Target, the CRISPR-associated protein Csx3: MSNIEFKINEKEDITVLEFVLPSGVINPENLKEIEPPDAVKSKFSNKLVVISGRGPIWLYCYLTHFYHVCKAIAVFDPRLQAAVVVQTHDDSHKNGDLIPIE

Starting antibody Fv: VH: EVQLVESGGGLVQPGGSLRLSCAASGFTSSELDTHWVRQAPGKGLEWVARILTILGLIRYADSVKGRFTISADTSKNTAYLQMNSLRAEDTAVYYCARADVDGSDLDRFISYWGQGTLVTVSS VL: DIQMTQSPSSLSASVGDRVTITCRASQDVNFLAWEWFAWYQQKPGKAPKLLIYWADDLESGVPSRFSGSGSGTDFTLTISSLQPEDFATYYCQQDVRFRGTFGQGTKVEIK

Predicted complex (target, then binder):
């Protein structure tokens, strides 16, 4: 039984990676078994990936590292109601940029 | 310690104007996520307008669009609602309400409310 | 806009009863894997007070007898053992896409 479920929503220049914890809880040992969508095989490594979901801080750190090959990475912050760019490999984004998601 | 204080309510004739103010104190951020929510006598809550200054984002309920203007002065930690072309159905207690805009905490909804200011639109 | 419909419109219950209030959204309020849904309590002559956010998270200082559940379009507020101070009107709210709309309210009266 999966402790985490992933959903990809593709937009023209952005890929939104949504995650859900079906039980509302995930433990660190579960990292051994989670299988996030591969960015290269799923063909979004050349886009900004936006990670969004209700989960612990260390899960966000793990996913951000997992997707380091992507053109840029942002994390959706519901308090800011925007995605915050946290890593970029090109000039189209800067770390700290706020991107509203509609 | 955290306070929201509305002011500017009163009695006005149809077609008139009022400007409401919402002064905030005790918040750690100068950015504002302020809502105006109104409640007609004996009725439920109705969202009116929102300003989220960190994104430069403004939204209005359809019932007030074109007549009301929300704005903010972040240096004074104050939001405003300019109400023009007032109608009898705009009669309500107007609350300012605020979500905390602090990126260190993922808890997010309107958690701070003022006491409300009464606007009466009557001939 | 998303319309929020609460049920029942009012109820009467005794101290100690379990009370359940439901709210149905006209559209899915899950967006970006978050449930943009909250419950508020309002007592006569007072401003509303946040009880539950993200559908099931209890706001600080709210008694543990309050709980929220649901996802998507159907949500429930439960008071496990009604107390005299719980006499109030309860509102649900969605806040998807920055346009937060409220339900019509549920008035809870204590017998």
């Amino acid at each position: 039984m999966s402790n985490i479920e992933f959903k990809i929503n593709e937009k023209e220049d952005i890929t939104v990676l949504e995650f859900v914890l079906p039980s509302g809880v995930i433990n660190p040992e579960n990292l051994k078994e989670i299988e996030p969508p591969d960015a290269v095989k799923s063909k979004f490594s050349n886009k900004l990936v936006v990670i969004s979901g209700r989960g612990p801080i260390w899960l966000y750190c793990y996913l951000t590292h997992f997707y380091h090959v992507c053109k840029a990475i942002a994390v959706f912050d519901p308090r800011l109601q925007a995605a915050v760019v946290v890593q970029t490999h090109d000039d189209s984004h800067k770390n700290g940029d706020l991107i509203p998601i509609e | 310690e955290v306070q929201l204080v509305e002011s500017g309510g009163g009695l006005v004739q149809p077609g008139g104007s009022l400007r409401l103010s919402c002064a905030a104190s005790g918040f750690t951020s100068s950015e504002l996520d302020t809502h105006w929510v109104r409640q007609a006598p004996g009725k439920g809550l109705e969202w009116v307008a929102r300003i989220l200054t960190i994104l430069g984002l403004i939204r209005y309920a359809d019932s007030v669009k074109g007549r009301f203007t929300i704005s903010a002065d972040t240096s004074k930690n104050t939001a405003y609602l300019q109400m023009n072309s007032l109608r009898a159905e705009d009669t309500a207690v107007y609350y300012c309400a605020r979500a905390d805009v602090d990126g260190s905490d993922l808890d997010r909804f309107i958690s701070y409310w003022g006491q409300g200011t009464l606007v009466t639109v009557s001939s | 806009d998303i319309q929020m419909t609460q049920s029942p419109s009012s109820l009467s219950a005794s101290v100690g009863d379990r009370v359940t209030i439901t709210c149905r959204a006209s559209q899915d309020v899950n967006f970006l894997a978050w449930e943009w849904f909250a419950w508020y309590q309002q007592k006569p002559g007072k401003a509303p007070k946040l009880l539950i956010y993200w559908a099931d998270d209890l706001e600080s200082g709210v008694p543990s007898r309050f709980s929220g559940s649901g996802s998507g379009t159907d949500f429930t507020l439960t008071i496990s053992s009604l107390q005299p101070e719980d006499f109030a009107t309860y509102y649900c709210q969605q806040d998807v896409r920055f346009r937060g709309t409220f339900g019509q309210g549920t008035k809870v009266e204590i017998k």

The site spans target strands (including V16, E18, S52, F76, Q81, A82 and L98) and adjoining loops (including G53, R54, P78 to L80, I101 and E102). Initially, VL CDR-L1 covers the surface around F76, CDR-L2 faces R54, VH CDR-H3 lies along P78 and R79, and CDR-H2 meets Q81, A82 and L98.

Binder residues are marked VH or VL and numbered sequentially along each chain; unmarked residues belong to the target. All structures and outcomes are computed predictions, and no binding was measured. Each round is compared with the reference, the best design up to that point.

## Round 1: VL W34N

Binding after VL W34N is predicted to be far worse than that of the reference, here the starting design. The CDR-L1 tryptophan hydrogen-bonds to S52 and rests against G53, R54, F76 and P78, whereas the variant cannot be placed reliably. Asparagine can donate a hydrogen bond, but probably lacks the reach and broad nonpolar face to fill this space.

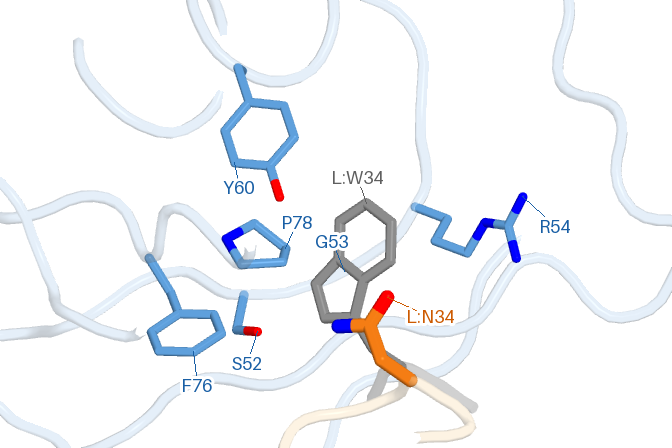
VL W34N near S52, G53, R54, F76 and P78, with the old side chain gray, the new one orange and target residues blue. These views use one predicted model apiece and draw its polar contacts as dashes; a bond that most other predictions lack is treated as absent in the text.

## Round 2: VL D57Y

In the VL D57Y variant, predicted recognition of the target is poorer than in the reference. The CDR-L2 aspartate forms a salt bridge with R54; with tyrosine, the binding geometry becomes uncertain. A bulky ring may suit this polar spot poorly, although the round cannot separate added size from lost charge.

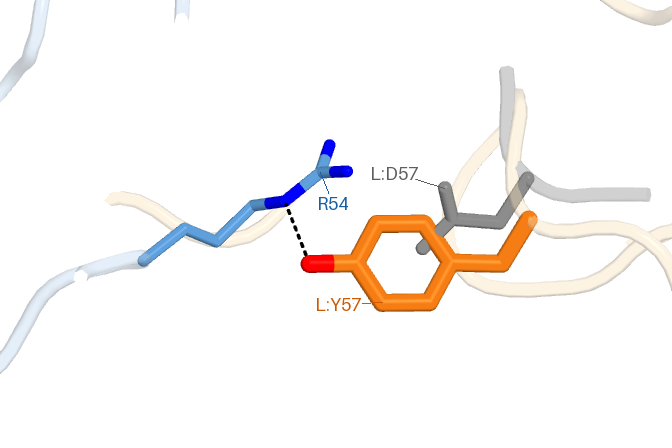
VL D57Y beside target R54.

## Round 3: VH A99I/VL F98G

The modelled interaction of VH A99I/VL F98G gains greatly in strength, and this variant becomes the reference. The CDR-L3 phenylalanine lay against Q81, which glycine only grazes. VH L55 now contacts Q81, while VH R50 loses its hydrogen bond to it. Neither residue at VH 99 touches the target consistently here. Isoleucine might brace CDR-H3, or glycine might relieve crowding, but the contacts do not explain the gain or assign it to either substitution.

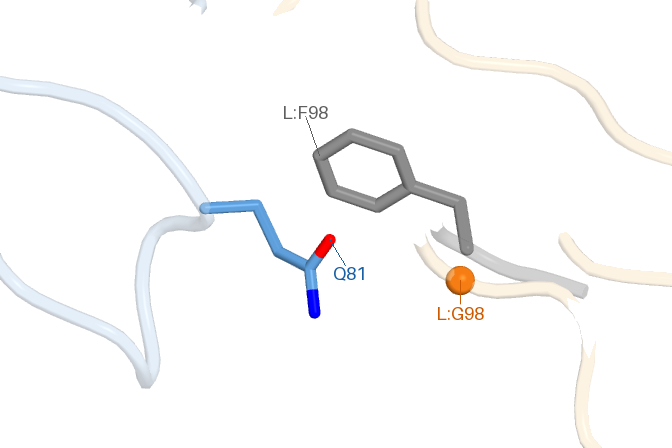
VL F98G beside target Q81.

## Round 4: VH R108A

With VH R108A adopted, the target is expected to be held more tightly, so the substitution is carried forward. The CDR-H3 arginine only brushed R79, whereas alanine sits against P78 and R79. Removing a long, positively charged side chain beside a target arginine plausibly eases repulsion and lets the loop settle closer.

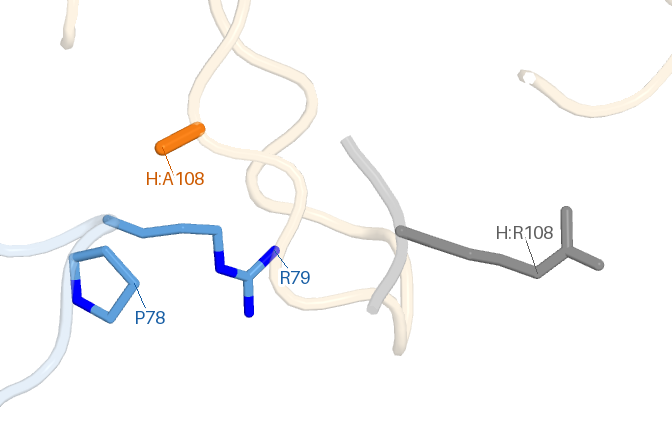
VH R108A near P78 and R79, with the old binder superposed on the new pose.

## Round 5: VH V101I

Computed binding after VH V101I is on par with the reference, which is retained. Valine makes marginal contact with R79, and the isoleucine variant forms a backbone hydrogen bond to it. The extra carbon in this CDR-H3 side chain apparently adds little useful packing.

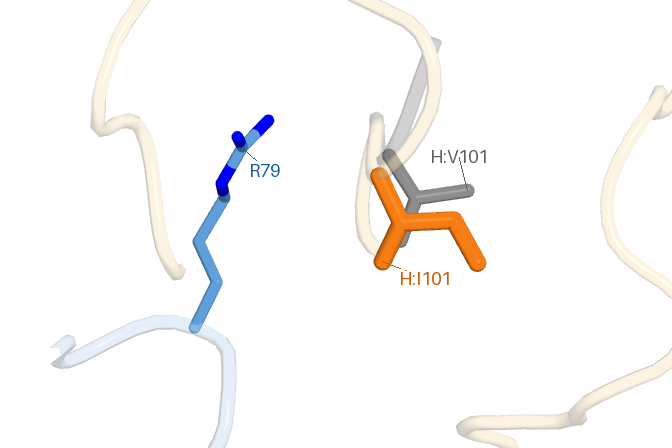
VH V101I beside target R79.

## Round 6: VL A33Y/G98Q

In the VL A33Y/G98Q variant, predicted recognition is much poorer than in the reference. The CDR-L1 alanine contacts E18, and tyrosine extends this to K7, F19 and V20. Glutamine, like glycine, scarcely reaches Q81. Meanwhile, VH R50 loses contact with Q81, VL L32 with V16, and VL R97 its hydrogen bond to the E102 backbone. The larger residues may displace their neighbours, though either could be responsible.

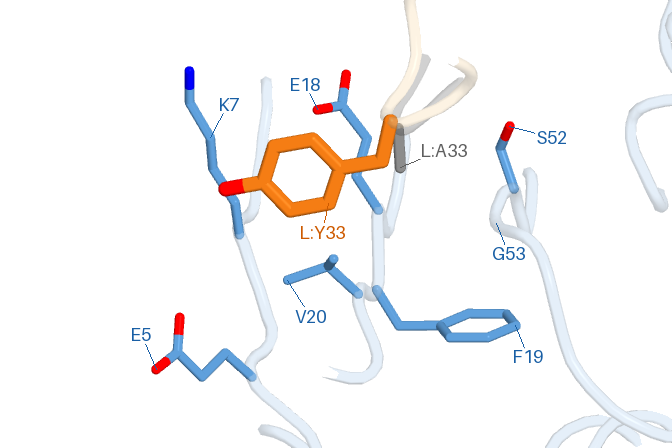
VL A33Y near K7, E18, F19 and V20.

## Round 7: VH G103E/D105M

The modelled interaction of VH G103E/D105M loses strength against the reference. Glutamate keeps the backbone hydrogen bond that glycine made with R79, but methionine loses the one made by aspartate and only skims that residue. VL W54 also stops packing against R54. The aspartate may help shape CDR-H3 around R79, although its role is not isolated.

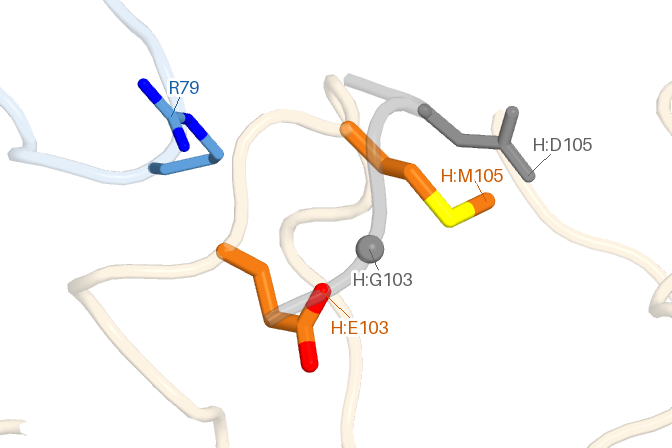
VH G103E/D105M beside target R79.

## Round 8: VL A33G/D56E

With VL A33G/D56E, the target is expected to be held more weakly. Glycine trades alanine's packing against E18 for glancing contacts with E18, F19, V20, G53 and R54. In CDR-L2, glutamate keeps aspartate's charge but not its salt bridge to R54, and the backbone hydrogen bond between VL W54 and R54 disappears. Either a looser CDR-L1 or the weakened hold on R54 could account for the decline.

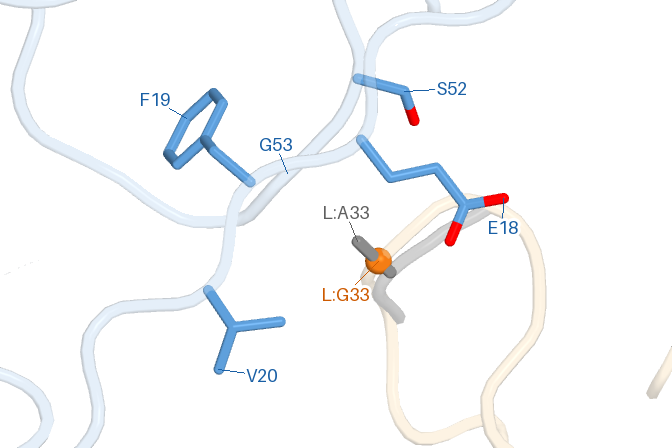
VL A33G near E18, F19, V20 and G53.

## Round 9: VH I54V/VL D56S

Predicted binding after VH I54V/VL D56S is comparable to that of the reference, which stays in place. In CDR-H2, isoleucine contacts L80 and L98, while the shorter valine reaches only L98. Serine gives up the R54 salt bridge, and VL W54 again loses its backbone hydrogen bond. These interactions therefore seem dispensable, which casts suspicion on VL A33G in round 8.

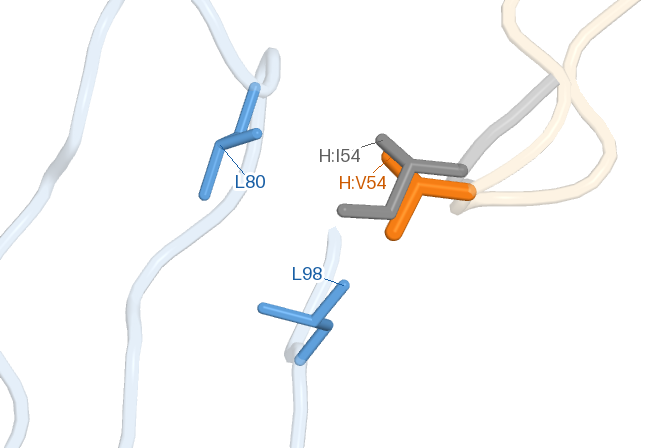
VH I54V near L80 and L98.

## Round 10: VH D33P/VL L32F

In the VH D33P/VL L32F variant, computed recognition is far poorer than in the reference. Phenylalanine preserves the CDR-L1 leucine's contacts with V16, F76 and I101 and its backbone hydrogen bond to S52, and adds packing against S52. Proline in CDR-H1, like aspartate, hardly meets R79. However, VH R50, VH L52 and VH L55 stop packing against Q81, although VH R50 regains a hydrogen bond there. Proline may distort the neighbouring loops, or the larger ring may shift the whole Fv.

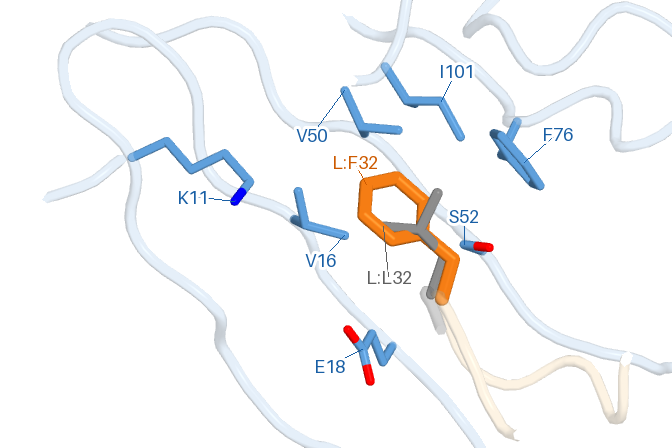
VL L32F near V16, S52, F76 and I101.

## Round 11: VH G103A/VL D57E

The predicted interaction of VH G103A/VL D57E keeps about the strength of the reference, and neither substitution is adopted. Alanine preserves the backbone hydrogen bond to R79 and glutamate the salt bridge to R54, though VL L32 loses contact with V16. Both positions appear to accept a modest increase in size with similar chemistry.

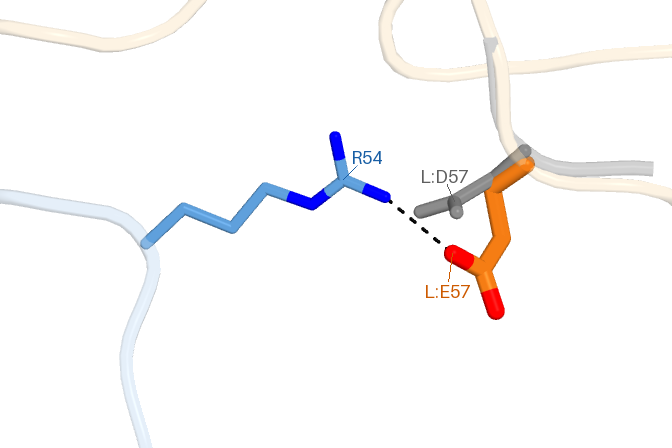
VL D57E beside target R54.

## Round 12: VH D33M/VL W34T

With VH D33M/VL W34T, the target is expected to be held much more weakly. The aspartate was at the fringe of R79, while the tryptophan bonded to S52 and covered G53, R54, F76 and P78. No dependable arrangement emerges for the variant. By analogy with round 1, losing the indole ring is the likely cause, but methionine may contribute.

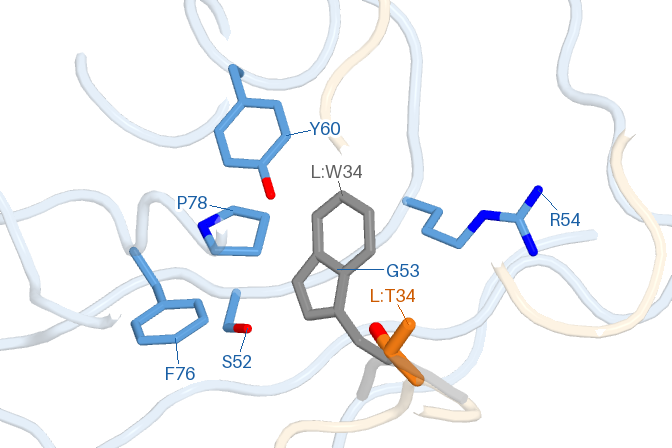
VL W34T near S52, G53, R54, F76 and P78.

## Round 13: VH V101I/VL A33G

Modelled binding after VH V101I/VL A33G is worse than that of the reference. Isoleucine, like valine, only brushes R79 here. Glycine again replaces firm contact with E18 by diffuse, light contacts, while VL L32 leaves V16 and VL R97 loses its hydrogen bond to the E102 backbone. Since VH V101I alone was neutral, glycine is the probable cause: alanine's methyl group may both seat CDR-L1 and limit its flexibility.

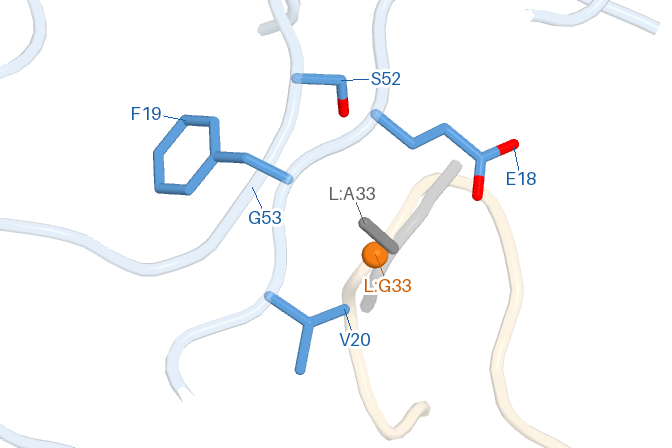
VL A33G near E18, F19, V20 and G53.

## Round 14: VH I54Y/VL D57S

In the VH I54Y/VL D57S variant, predicted recognition roughly equals that of the reference, which is kept. Tyrosine gives up isoleucine's contact with L98, but stays against L80 and hydrogen-bonds to its backbone. Serine replaces the R54 salt bridge with a hydrogen bond, and VL W54 loses its backbone bond to R54. Unless the substitutions offset each other, VL 57 needs no charge, suggesting that bulk was the problem in round 2.

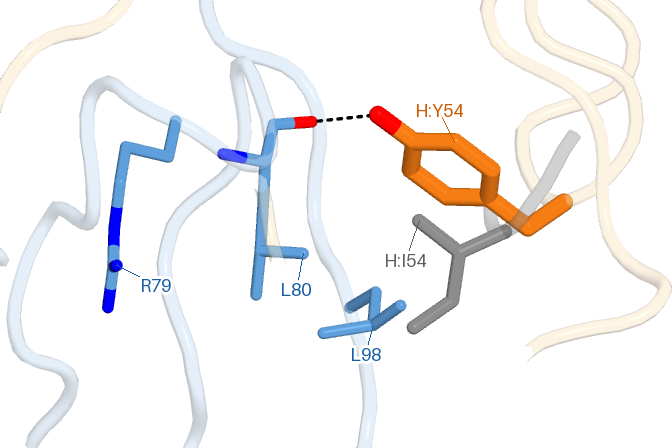
VH I54Y near R79, L80 and L98.

## Round 15: VH R50F/D107I

The computed interaction of VH R50F/D107I gains strength, making this variant the reference. The CDR-H2 arginine lay against Q81, which phenylalanine only grazes, and isoleucine in CDR-H3 remains as peripheral to R79 as aspartate was. VH L106 gains contact with R79, while VL W36 loses contact with Q81. Replacing charged residues with hydrophobic ones may improve packing among the binder's loops, but the target contacts offer little explanation and neither substitution is tested alone.

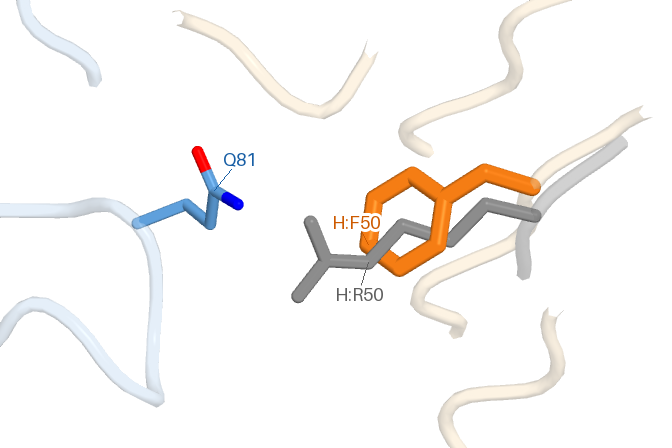
VH R50F beside target Q81.

## Round 16: VH D100L/L106T

With VH D100L/L106T, the target is expected to be held more weakly. The aspartate made a backbone hydrogen bond to R79, whereas its replacement makes no lasting contact. Threonine only skims P78 and R79, where VH L106 was closely packed. Both changes plausibly loosen the grip of CDR-H3, in unknown proportions.

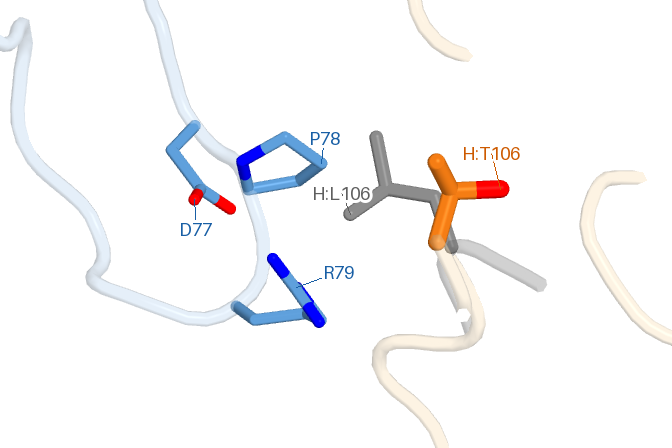
VH L106T near D77, P78 and R79.

## Round 17: VH V101Y

Predicted binding after VH V101Y is on par with the reference, so valine stays. Valine scarcely contacts R79, while tyrosine lies against it and forms hydrogen bonds involving the backbone of each residue. As with isoleucine, the added contact brings no clear benefit, suggesting a permissive position.

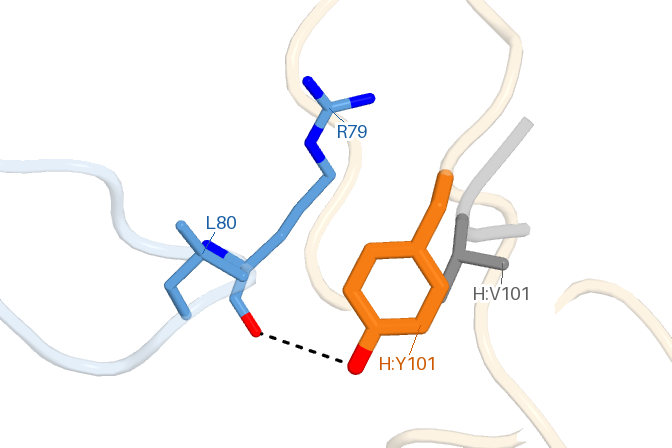
VH V101Y near R79 and L80.

## Final design and target preferences

The best design is the round 15 variant, carrying VH R50F/A99I/D107I/R108A and VL F98G. Its interface is confidently modelled, and it is predicted to bind far better than the start.

Final sequence: VH: EVQLVESGGGLVQPGGSLRLSCAASGFTSSELDTHWVRQAPGKGLEWVAFILTILGLIRYADSVKGRFTISADTSKNTAYLQMNSLRAEDTAVYYCARIDVDGSDLIAFISYWGQGTLVTVSS VL: DIQMTQSPSSLSASVGDRVTITCRASQDVNFLAWEWFAWYQQKPGKAPKLLIYWADDLESGVPSRFSGSGSGTDFTLTISSLQPEDFATYYCQQDVRGRGTFGQGTKVEIK

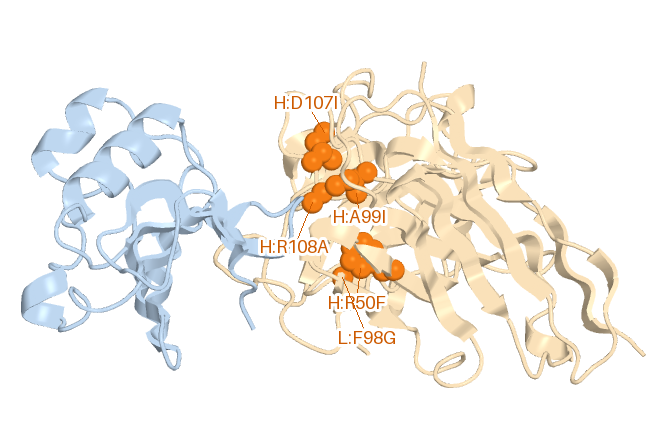
The final complex, with the target pale blue, the binder pale orange and side chains that differ from the start as orange spheres.

On the surface around S52 and F76, the predictions favor a large aromatic hydrogen-bond donor, VL W34, flanked by VL L32 and a small alanine at VL 33. Around R54, they favor acidic or small polar residues at VL 57, and aspartate or serine at VL 56; an individual salt bridge appears dispensable.

At P78 and R79, they favor backbone hydrogen bonds from VH D100, VH G103 and VH D105, with nonpolar packing from VH I99, VH L106 and VH A108. CDR-H2 supplies hydrophobic cover for L80, Q81, A82 and L98, with latitude at VH 54. The jointly introduced VH I99/VL G98 and VH F50/I107 are best kept as pairs.

The predictions disfavor small polar replacements for VL W34, glycine at VL 33, tyrosine at VL 57 and arginine at VH 108. Bulkier residues at VL 32 and VL 33, proline at VH 33, and hydrophobic replacements for VH D100 or VH D105 also warrant caution, although they were tested only in combination.